The target is a nucleotidyl transferase of the AbiEii/AbiGii toxin family, from the Patescibacteria group, and the sequence here may be just one domain of it.

Target sequence: MDLVSLLKIVKRRLDKSSISYMVSGGIAVSFWGFPRTTHDINIVIEAEEKDKNKIIKLFEKDFYISDEAVEEAIKNRFTFNVIDNKSGLKIDFWLIKRDAFGKSEFSRKIRRKMFCENIYIISPEDLILCRLIGFEETKSDRLLQDAKSILQTSKVNMDYVKNWAEKQGTLEILNKLLK

The binder starts as a 75-residue helical minibinder: MSEEERILKQALQAFWDLNLLLLAYDIFFARFRAQTSSKKKKKMYKRLMKAVRKAIKEVQKLIKITKKELKKAQQ

Here is the predicted structure of the unmutated complex.
């Protein structure tokens, strides 16, 4: 099973369960920026403790999923993974954070046709902001290149991006990419 | 794991990467085709998308062949 086929399976299951989601990470970078390869799927979801068993039931028959990891991710607003045992492909699920930015980015998710499916995807503005935050934390050049790639190929609300970058302490990095 | 199995697994991963990249470029050219008002540029993007879709079909054939040979190598 390839990455695109896996994304379609996961998206269809999330839709059936009424779990709100958006695709982020390298797939979203390939949608908003210059296309590049990626080897895992990153999905942001909204979930509470009451949703734990529903999430586990979505995947437990044909995927590896840890009950403990899901519970901890929901409690801590962090991440858990789901692994396709046949391919070894990994889906990283991220719980949306409860802060002002987390709420803003999830509310701004965009429905787009990708791979013959209607898929919710992170906005290009919010993906830039996530990449800048990630660069501050890790100094990964790829994260900067992703942000630059989106700035070069998508029309973005720059006032929105600059306003959040200032609040998040990433405005200087953003300004360097704009030069 | 045999050398043949290792070679085929590596090739299969490379062909899956190619397939993803080509699918992403089909979307990329579609976005720019939709954004331009130039009839000349719309025709250019249409030609590029047609070529990309043809390449996708060939890469999918490579994936199918490689998966079949990998299954044989694992027996």
């Amino acid at each position: 099973m390839d990455l695109v086929s896996l994304l379609k399976i996961v998206k269809r299951r999330l839709d059936k369960s009424s779990i709100s989601y958006m695709v982020s990470g390298g797939i979203a970078v390939s949608f908003w920026g210059f296309p590049r390869t990626t080897h895992d799927i990153n999905i942001v979801i909204e979930a509470e403790e009451k949703d734990k068993n529903k999430i586990i039931k979505l995947f437990e028959k044909d995927f590896y999923i840890s009950d403990e990891a899901v519970e901890e991710a929901i409690k801590n607003r962090f991440t858990f993974n789901v692994i396709d045992n046949k391919s070894g492909l990994k889906i990283d699920f991220w719980l949306i954070k409860r802060d002002a930015f987390g709420k803003s980015e999830f509310s701004r998710k965009i429905r787009r046709k990708m791979f013959c499916e209607n898929i919710y995807i992170i906005s290009p503005e919010d993906l830039i902001l996530c990449r800048l935050i990630g660069f501050e934390e890790t100094k990964s050049d790829r994260l900067l290149q992703d942000a630059k790639s989106i700035l070069q190929t998508s029309k973005v609300n720059m006032d929105y991006v600059k306003n959040w970058a200032e609040k998040q302490g990433t405005l200087e990095i953003l300004n360097k990419l704009l030069k | 794991m045999s050398e043949e199995e290792r070679i085929l697994k590596q090739a299969l991963q490379a062909f899956w990467d190619l397939n993803l990249l080509l699918l992403a470029y089909d979307i990329f050219f579609a976005r720019f085709r939709a954004q331009t008002s130039s009839k000349k540029k719309k025709k250019m993007y249409k030609r590029l998308m047609k070529a990309v879709r043809k390449a996708i079909k060939e890469v999918q054939k490579l994936i199918k062949i490689t998966k079949k040979e990998l299954k044989k190598a694992q027996q």

The site on the target takes in the N-terminal residues Met1 to Val4, a helix carrying Ile27, Ser30 and Phe31, and the loop from Gly33 to His39. Met114, Phe115 and the stretch from Thr153 to Lys155 also contribute. The binder meets this surface with its first helix. Every structure and binding effect described here is computed, not measured.

## Trial 1: Q35R and K67E

Binder Gln35, on the first helix, and Lys67, on the second, have no lasting contact with the target. With both edits, the prediction is for a better binder than the starting design.

The new Arg35 hydrogen-bonds to the backbone of target Thr153, while Glu67 stays out of contact. Arginine's long reach is the likelier explanation, though the edits are not tested separately. Both carry forward into the running best.

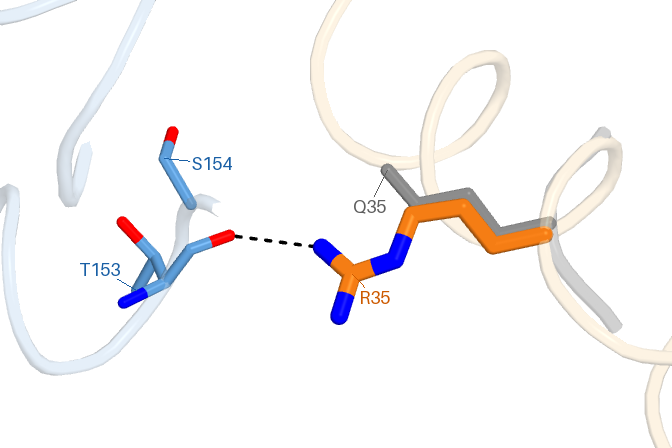
Q35R beside target Thr153 and Ser154, with the old side chain in gray, the new one in orange and target residues in blue. In every panel, a dashed line is a polar contact in that particular model; the text goes by what most predictions agree on, which may be fewer bonds.

## Trial 2: A24F

Binder Ala24 touches only target Pro35. With A24F included, the binder is expected to outbind the running best.

Phe24 reaches target Ile27, Ser30, Phe31, Pro35, Met114 and Phe115. The ring appears to fill a largely hydrophobic pocket that alanine leaves empty, outweighing small contact losses elsewhere. The edit stays.

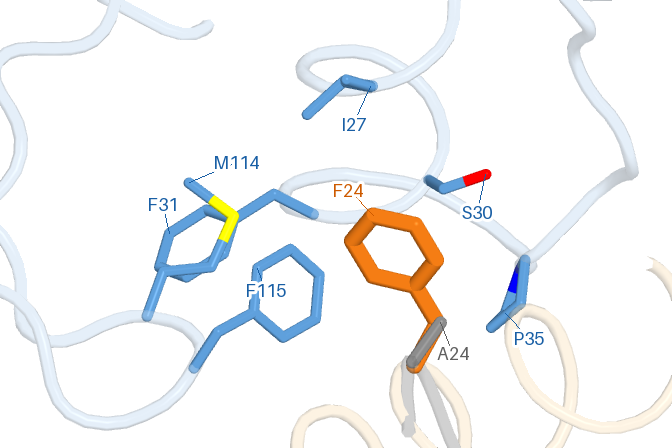
A24F among target Ile27, Ser30, Phe31, Pro35, Met114 and Phe115.

## Trial 3: L21Y and F32L

Binder Leu21 lies along target Pro35, Arg36 and Thr37, and binder Phe32 rests against target Thr153. According to the prediction, this variant binds worse than the running best.

Tyr21 lets go of Thr37, Leu32 makes no steady contact, and binder Arg31 loses its hydrogen bond to target Ser154. Either edit could be responsible, and neither is kept.

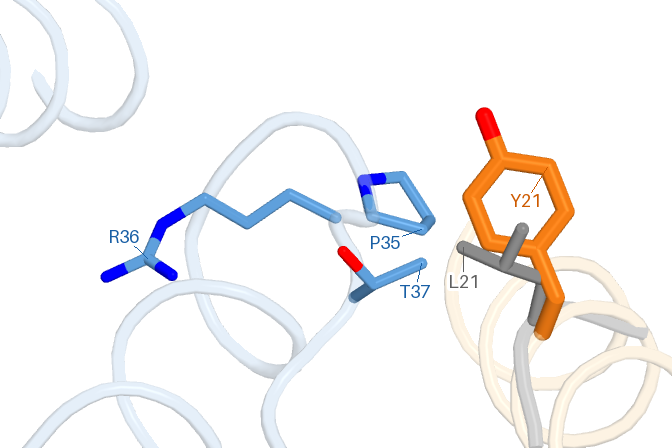
L21Y beside target Pro35, Arg36 and Thr37.

## Trial 4: L23A and A30G

Binder Leu23 leans on target Phe115, while binder Ala30 has no regular partner. For this pair, predicted binding moves downward.

Ala23 still touches Phe115, but presumably covers less of the ring. Gly30 makes no contact and may loosen the helix, as glycine often does. Both edits are dropped.

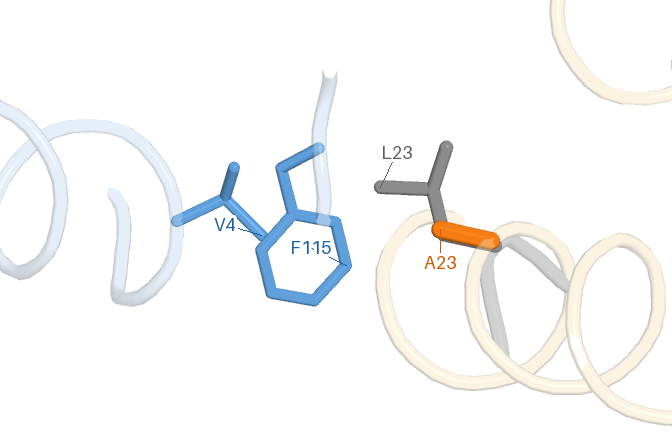
L23A near target Val4 and Phe115.

## Trial 5: K9R

Binder Lys9 sits early in the first helix, clear of the target. Honestly, the modelled K9R mutant looks like a wash.

Arg9 keeps the positive charge and is also out of contact, so there is probably little for the target to notice. Lysine stays.

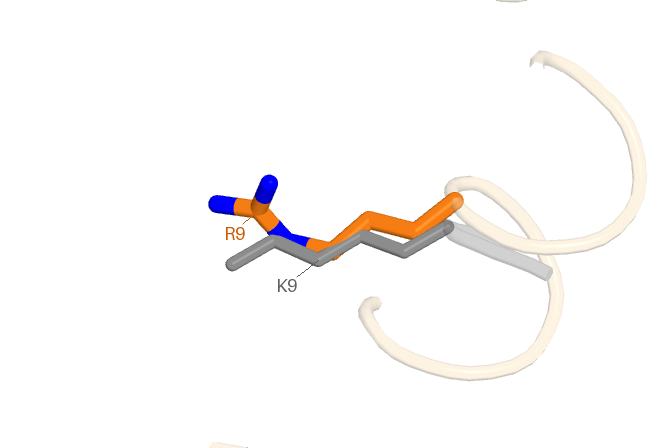
K9R, with no target residue close enough to draw.

## Trial 6: L23A

This time the only edit is at binder Leu23, the neighbor of target Phe115. In predicted binding, the advantage goes to the running best.

Ala23 again touches Phe115, and no other contact changes. Shortening this side chain is therefore costly even without A30G, probably because a methyl group buries less hydrophobic surface. Leucine stays.

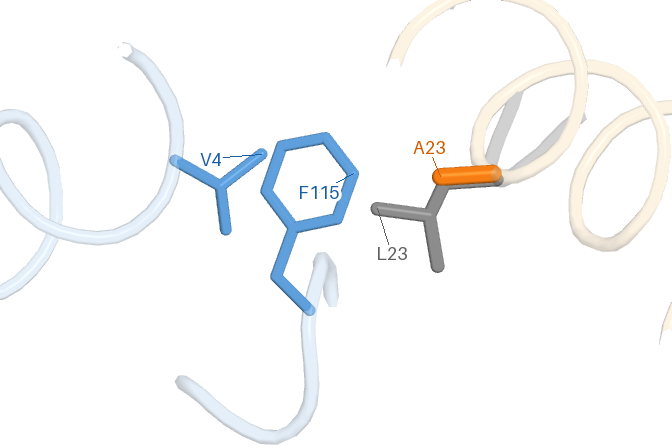
L23A on its own, near target Val4 and Phe115.

## Trial 7: L20F, L23A and R53K

Binder Leu20 only grazes target Leu3, Val4, Thr38 and Phe115. Binder Leu23 meets Phe115, and Arg53, on the second helix, is away from the interface. Together, the edits are predicted to leave the binder on par with the running best.

Phe20 settles against target Leu3, Ile27, Ser30, Thr37 and Thr38. Ala23 retains Phe115, and Lys53 touches nothing on the target. Since L23A alone is unfavorable, the new ring may be making up the difference. The running best is unchanged.

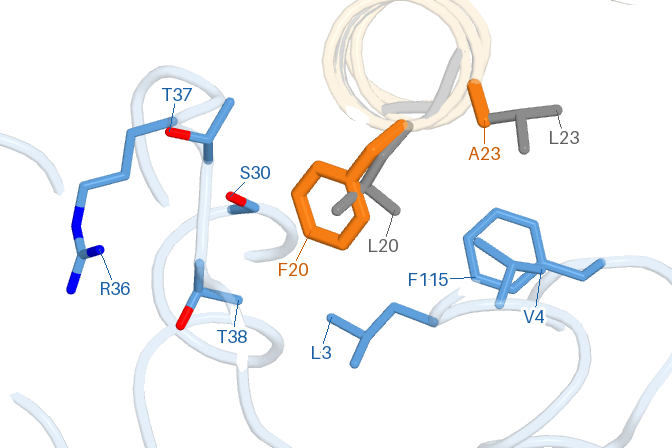
L20F and L23A with target Leu3, Val4, Ser30, Arg36, Thr37, Thr38 and Phe115.

## Trial 8: R35Y and R53K

Binder Arg35 hydrogen-bonds to the backbone of target Thr153 and lies against target Lys155, while binder Arg53 has no partner. With these edits in place, the binder is expected to track the running best closely.

Neither new residue holds a contact. Losing the hydrogen bond may be offset by removing a positive charge near Lys155, which suggests arginine is optional here. Neither edit is adopted.

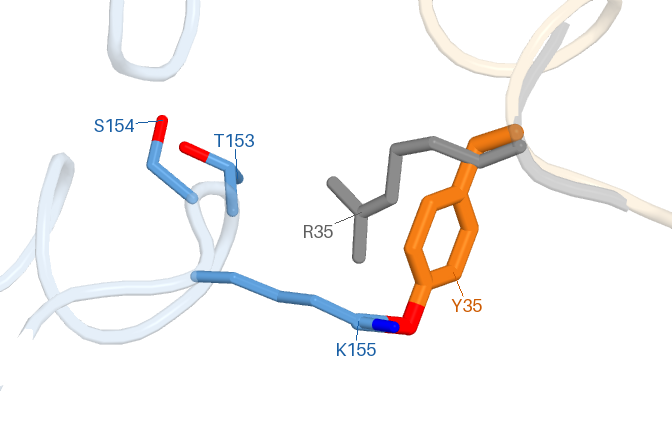
R35Y near target Thr153, Ser154 and Lys155.

## Trial 9: L21F, L23Q and R35K

Binder Leu21 follows the target loop from Pro35 to Thr37, Leu23 meets target Phe115, and Arg35 reaches target Thr153 and Lys155. The prediction has this variant binding far worse than the running best.

Lys35 preserves the backbone hydrogen bond. Phe21 loses Thr37, as tyrosine did, and binder Asp17 loses it too. Gln23 sets a polar amide against Phe115. Replacing the leucines is the likely trouble, though their shares cannot be separated. All three edits are discarded.

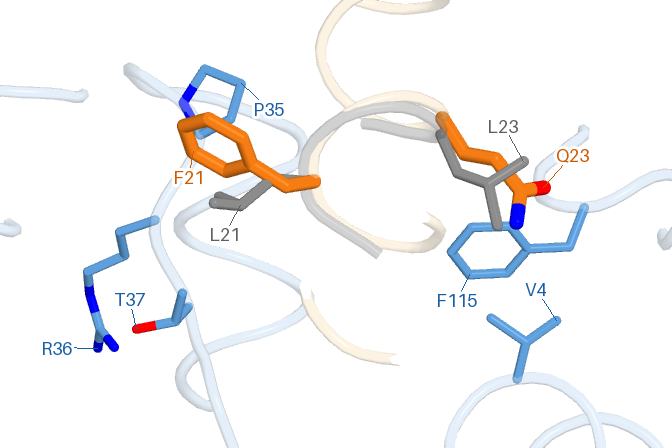
L21F and L23Q with target Val4, Pro35, Arg36, Thr37 and Phe115.

## Trial 10: W16N

Binder Trp16 rests on target Asp2. For W16N, computed binding shows no real shift in either direction.

Asn16 just brushes Asp2. A large ring against a charged residue at the edge of the site seems to contribute little. The running best keeps Trp16.

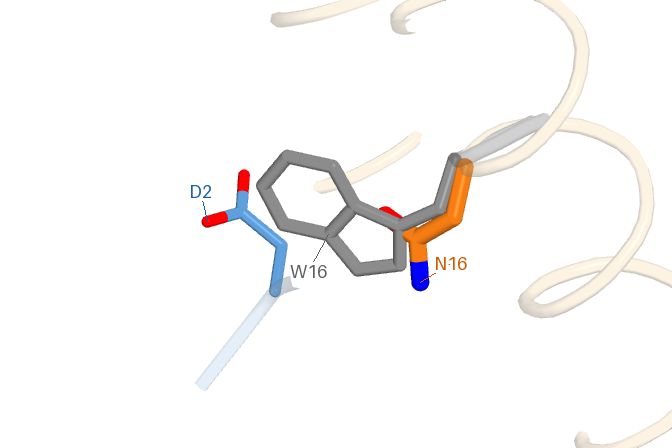
W16N beside target Asp2.

## Trial 11: F24Y

Binder Phe24 occupies the pocket formed by target Ile27, Ser30, Phe31, Pro35, Met114 and Phe115. In the prediction, the F24Y mutant looks like a big step backward.

Tyr24 keeps Ser30, Pro35 and Phe115 but loses Ile27, Phe31 and Met114. The pocket probably has neither room nor a good hydrogen-bond partner for the added hydroxyl. Phenylalanine stays.

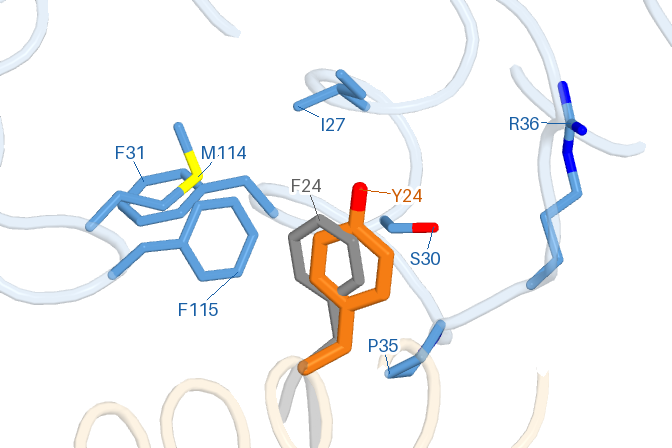
F24Y among target Ile27, Ser30, Phe31, Pro35, Arg36, Met114 and Phe115.

## Trial 12: W16Q, L20F and M49Q

Binder Trp16 touches target Asp2, Leu20 skims target Leu3, Val4, Thr38 and Phe115, and Met49, on the second helix, is out of contact. Against the running best, the predicted advantage goes to the variant.

Phe20 again nestles among target Leu3, Ile27, Ser30, Thr37 and Thr38, now with binder Leu23 intact and also reaching target Val4. Gln16 lightly touches target Met1 and Asp2, binder Asn19 gains a hydrogen bond to Asp2, and Gln49 makes no contact. Read alongside trial 7, Phe20 is the likeliest contributor, but it is never tested alone. All three edits carry forward.

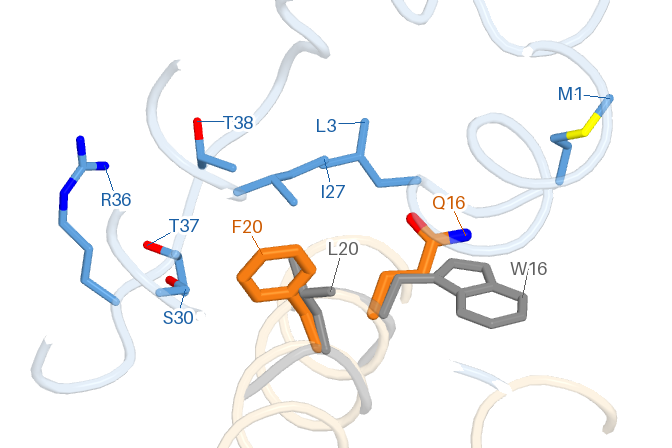
L20F and W16Q with target Met1, Leu3, Ile27, Ser30, Arg36, Thr37 and Thr38.

## Trial 13: D17E, L23V and F28Y

Binder Asp17 touches target Thr37 and hydrogen-bonds to His39. Binder Leu23 spans target Val4 and Phe115, and binder Phe28 covers target Phe34, Pro35 and Thr153. The edited design is predicted to be a much poorer binder than the running best.

Glu17 loses the His39 bond, Val23 falls short of Val4, and Tyr28 keeps the old ring's partners. Binder Arg31 also loses its bond to target Ser154. Several losses may be adding up, and the edits are set aside.

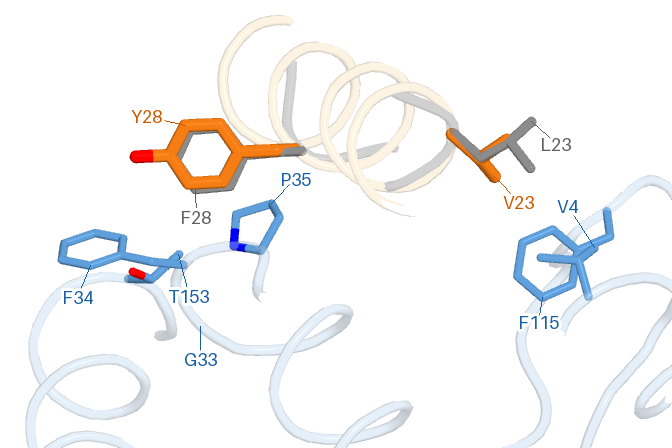
F28Y and L23V with target Val4, Gly33, Phe34, Pro35, Phe115 and Thr153.

## Trial 14: D17A, L23F and F32Y

Binder Asp17 engages target Thr37 and His39, Leu23 contacts target Val4 and Phe115, and binder Phe32 sits on target Thr153. With these edits included, the binder is expected to underperform the running best by a wide margin.

Ala17 cannot bond to His39, and Phe23 trades Val4 for target Met114. Tyr32 adds a hydrogen bond to the backbone of target Gln152, but those from binder Asn19 to target Asp2 and binder Arg31 to target Ser154 disappear. The new bond apparently cannot cover the losses, and nothing is kept.

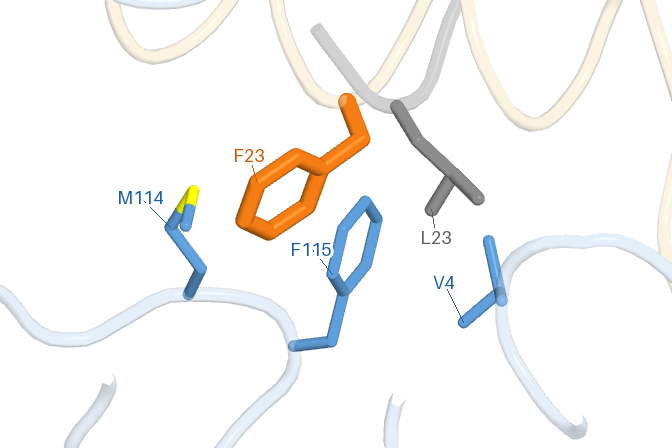
L23F near target Val4, Met114 and Phe115.

## Trial 15: L21G and F24H

Binder Leu21 lines the target loop at Pro35, Arg36 and Thr37, while Phe24 fills the pocket between target Ile27, Phe31 and Phe115. According to the prediction, this variant binds far worse than the running best.

The binder can no longer be placed reliably, so there are no new contacts to interpret. Removing one side chain and putting a smaller, polar ring in the pocket plausibly undermines the center of the interface. Both edits are dropped.

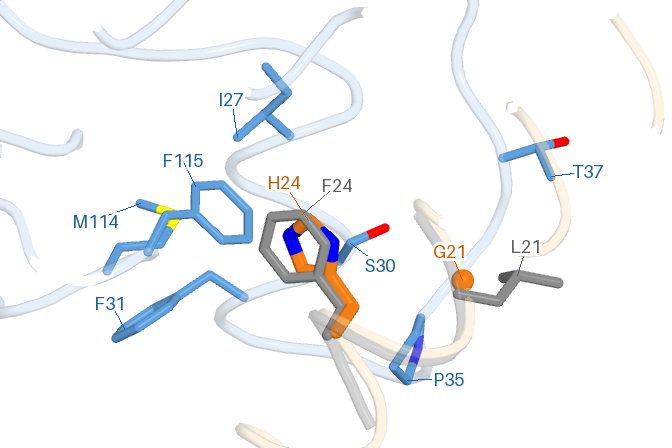
F24H and L21G with target Ile27, Ser30, Phe31, Pro35, Thr37, Met114 and Phe115.

## What this target wants

The overall best design comes from trial 12 and carries W16Q, L20F, A24F, Q35R, M49Q and K67E. It is predicted to bind far better than the start, with a confidently modelled interface.

Final sequence: MSEEERILKQALQAFQDLNFLLLFYDIFFARFRARTSSKKKKKMYKRLQKAVRKAIKEVQKLIKITEKELKKAQQ

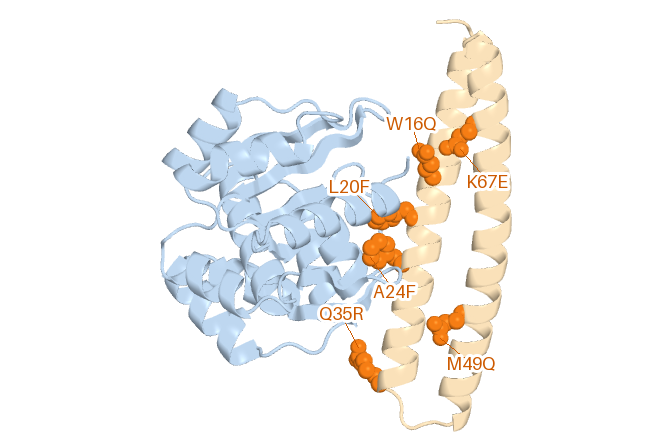
The final complex, with the target in pale blue, the binder in pale orange and side chains that differ from the start as orange spheres.

The predictions favor a hydrophobic face on the binder's first helix. The clearest preference is for phenylalanine at binder position 24, where alanine seems too small and tyrosine's hydroxyl is costly. Phenylalanine also looks useful at 20. Leucine is favored at 23, against target Val4 and Phe115, and at 21, along the target's Pro35 loop, although 21 is only changed in combination. Binder Tyr25, Ile27, Phe28 and Phe32 extend this face.

Around it, the favored design has hydrogen bonds from binder Asp17 to target His39, from binder Asn19 to target Asp2, and from binder Arg31 to target Ser154 and the backbone of Phe31, Trp32 and Thr153. Binder positions 9, 16 and 35 appear more forgiving. The predictions argue against polar groups in the pocket around Phe24, against shrinking or enlarging the leucines at 21 and 23, and, more tentatively, against replacing Asp17.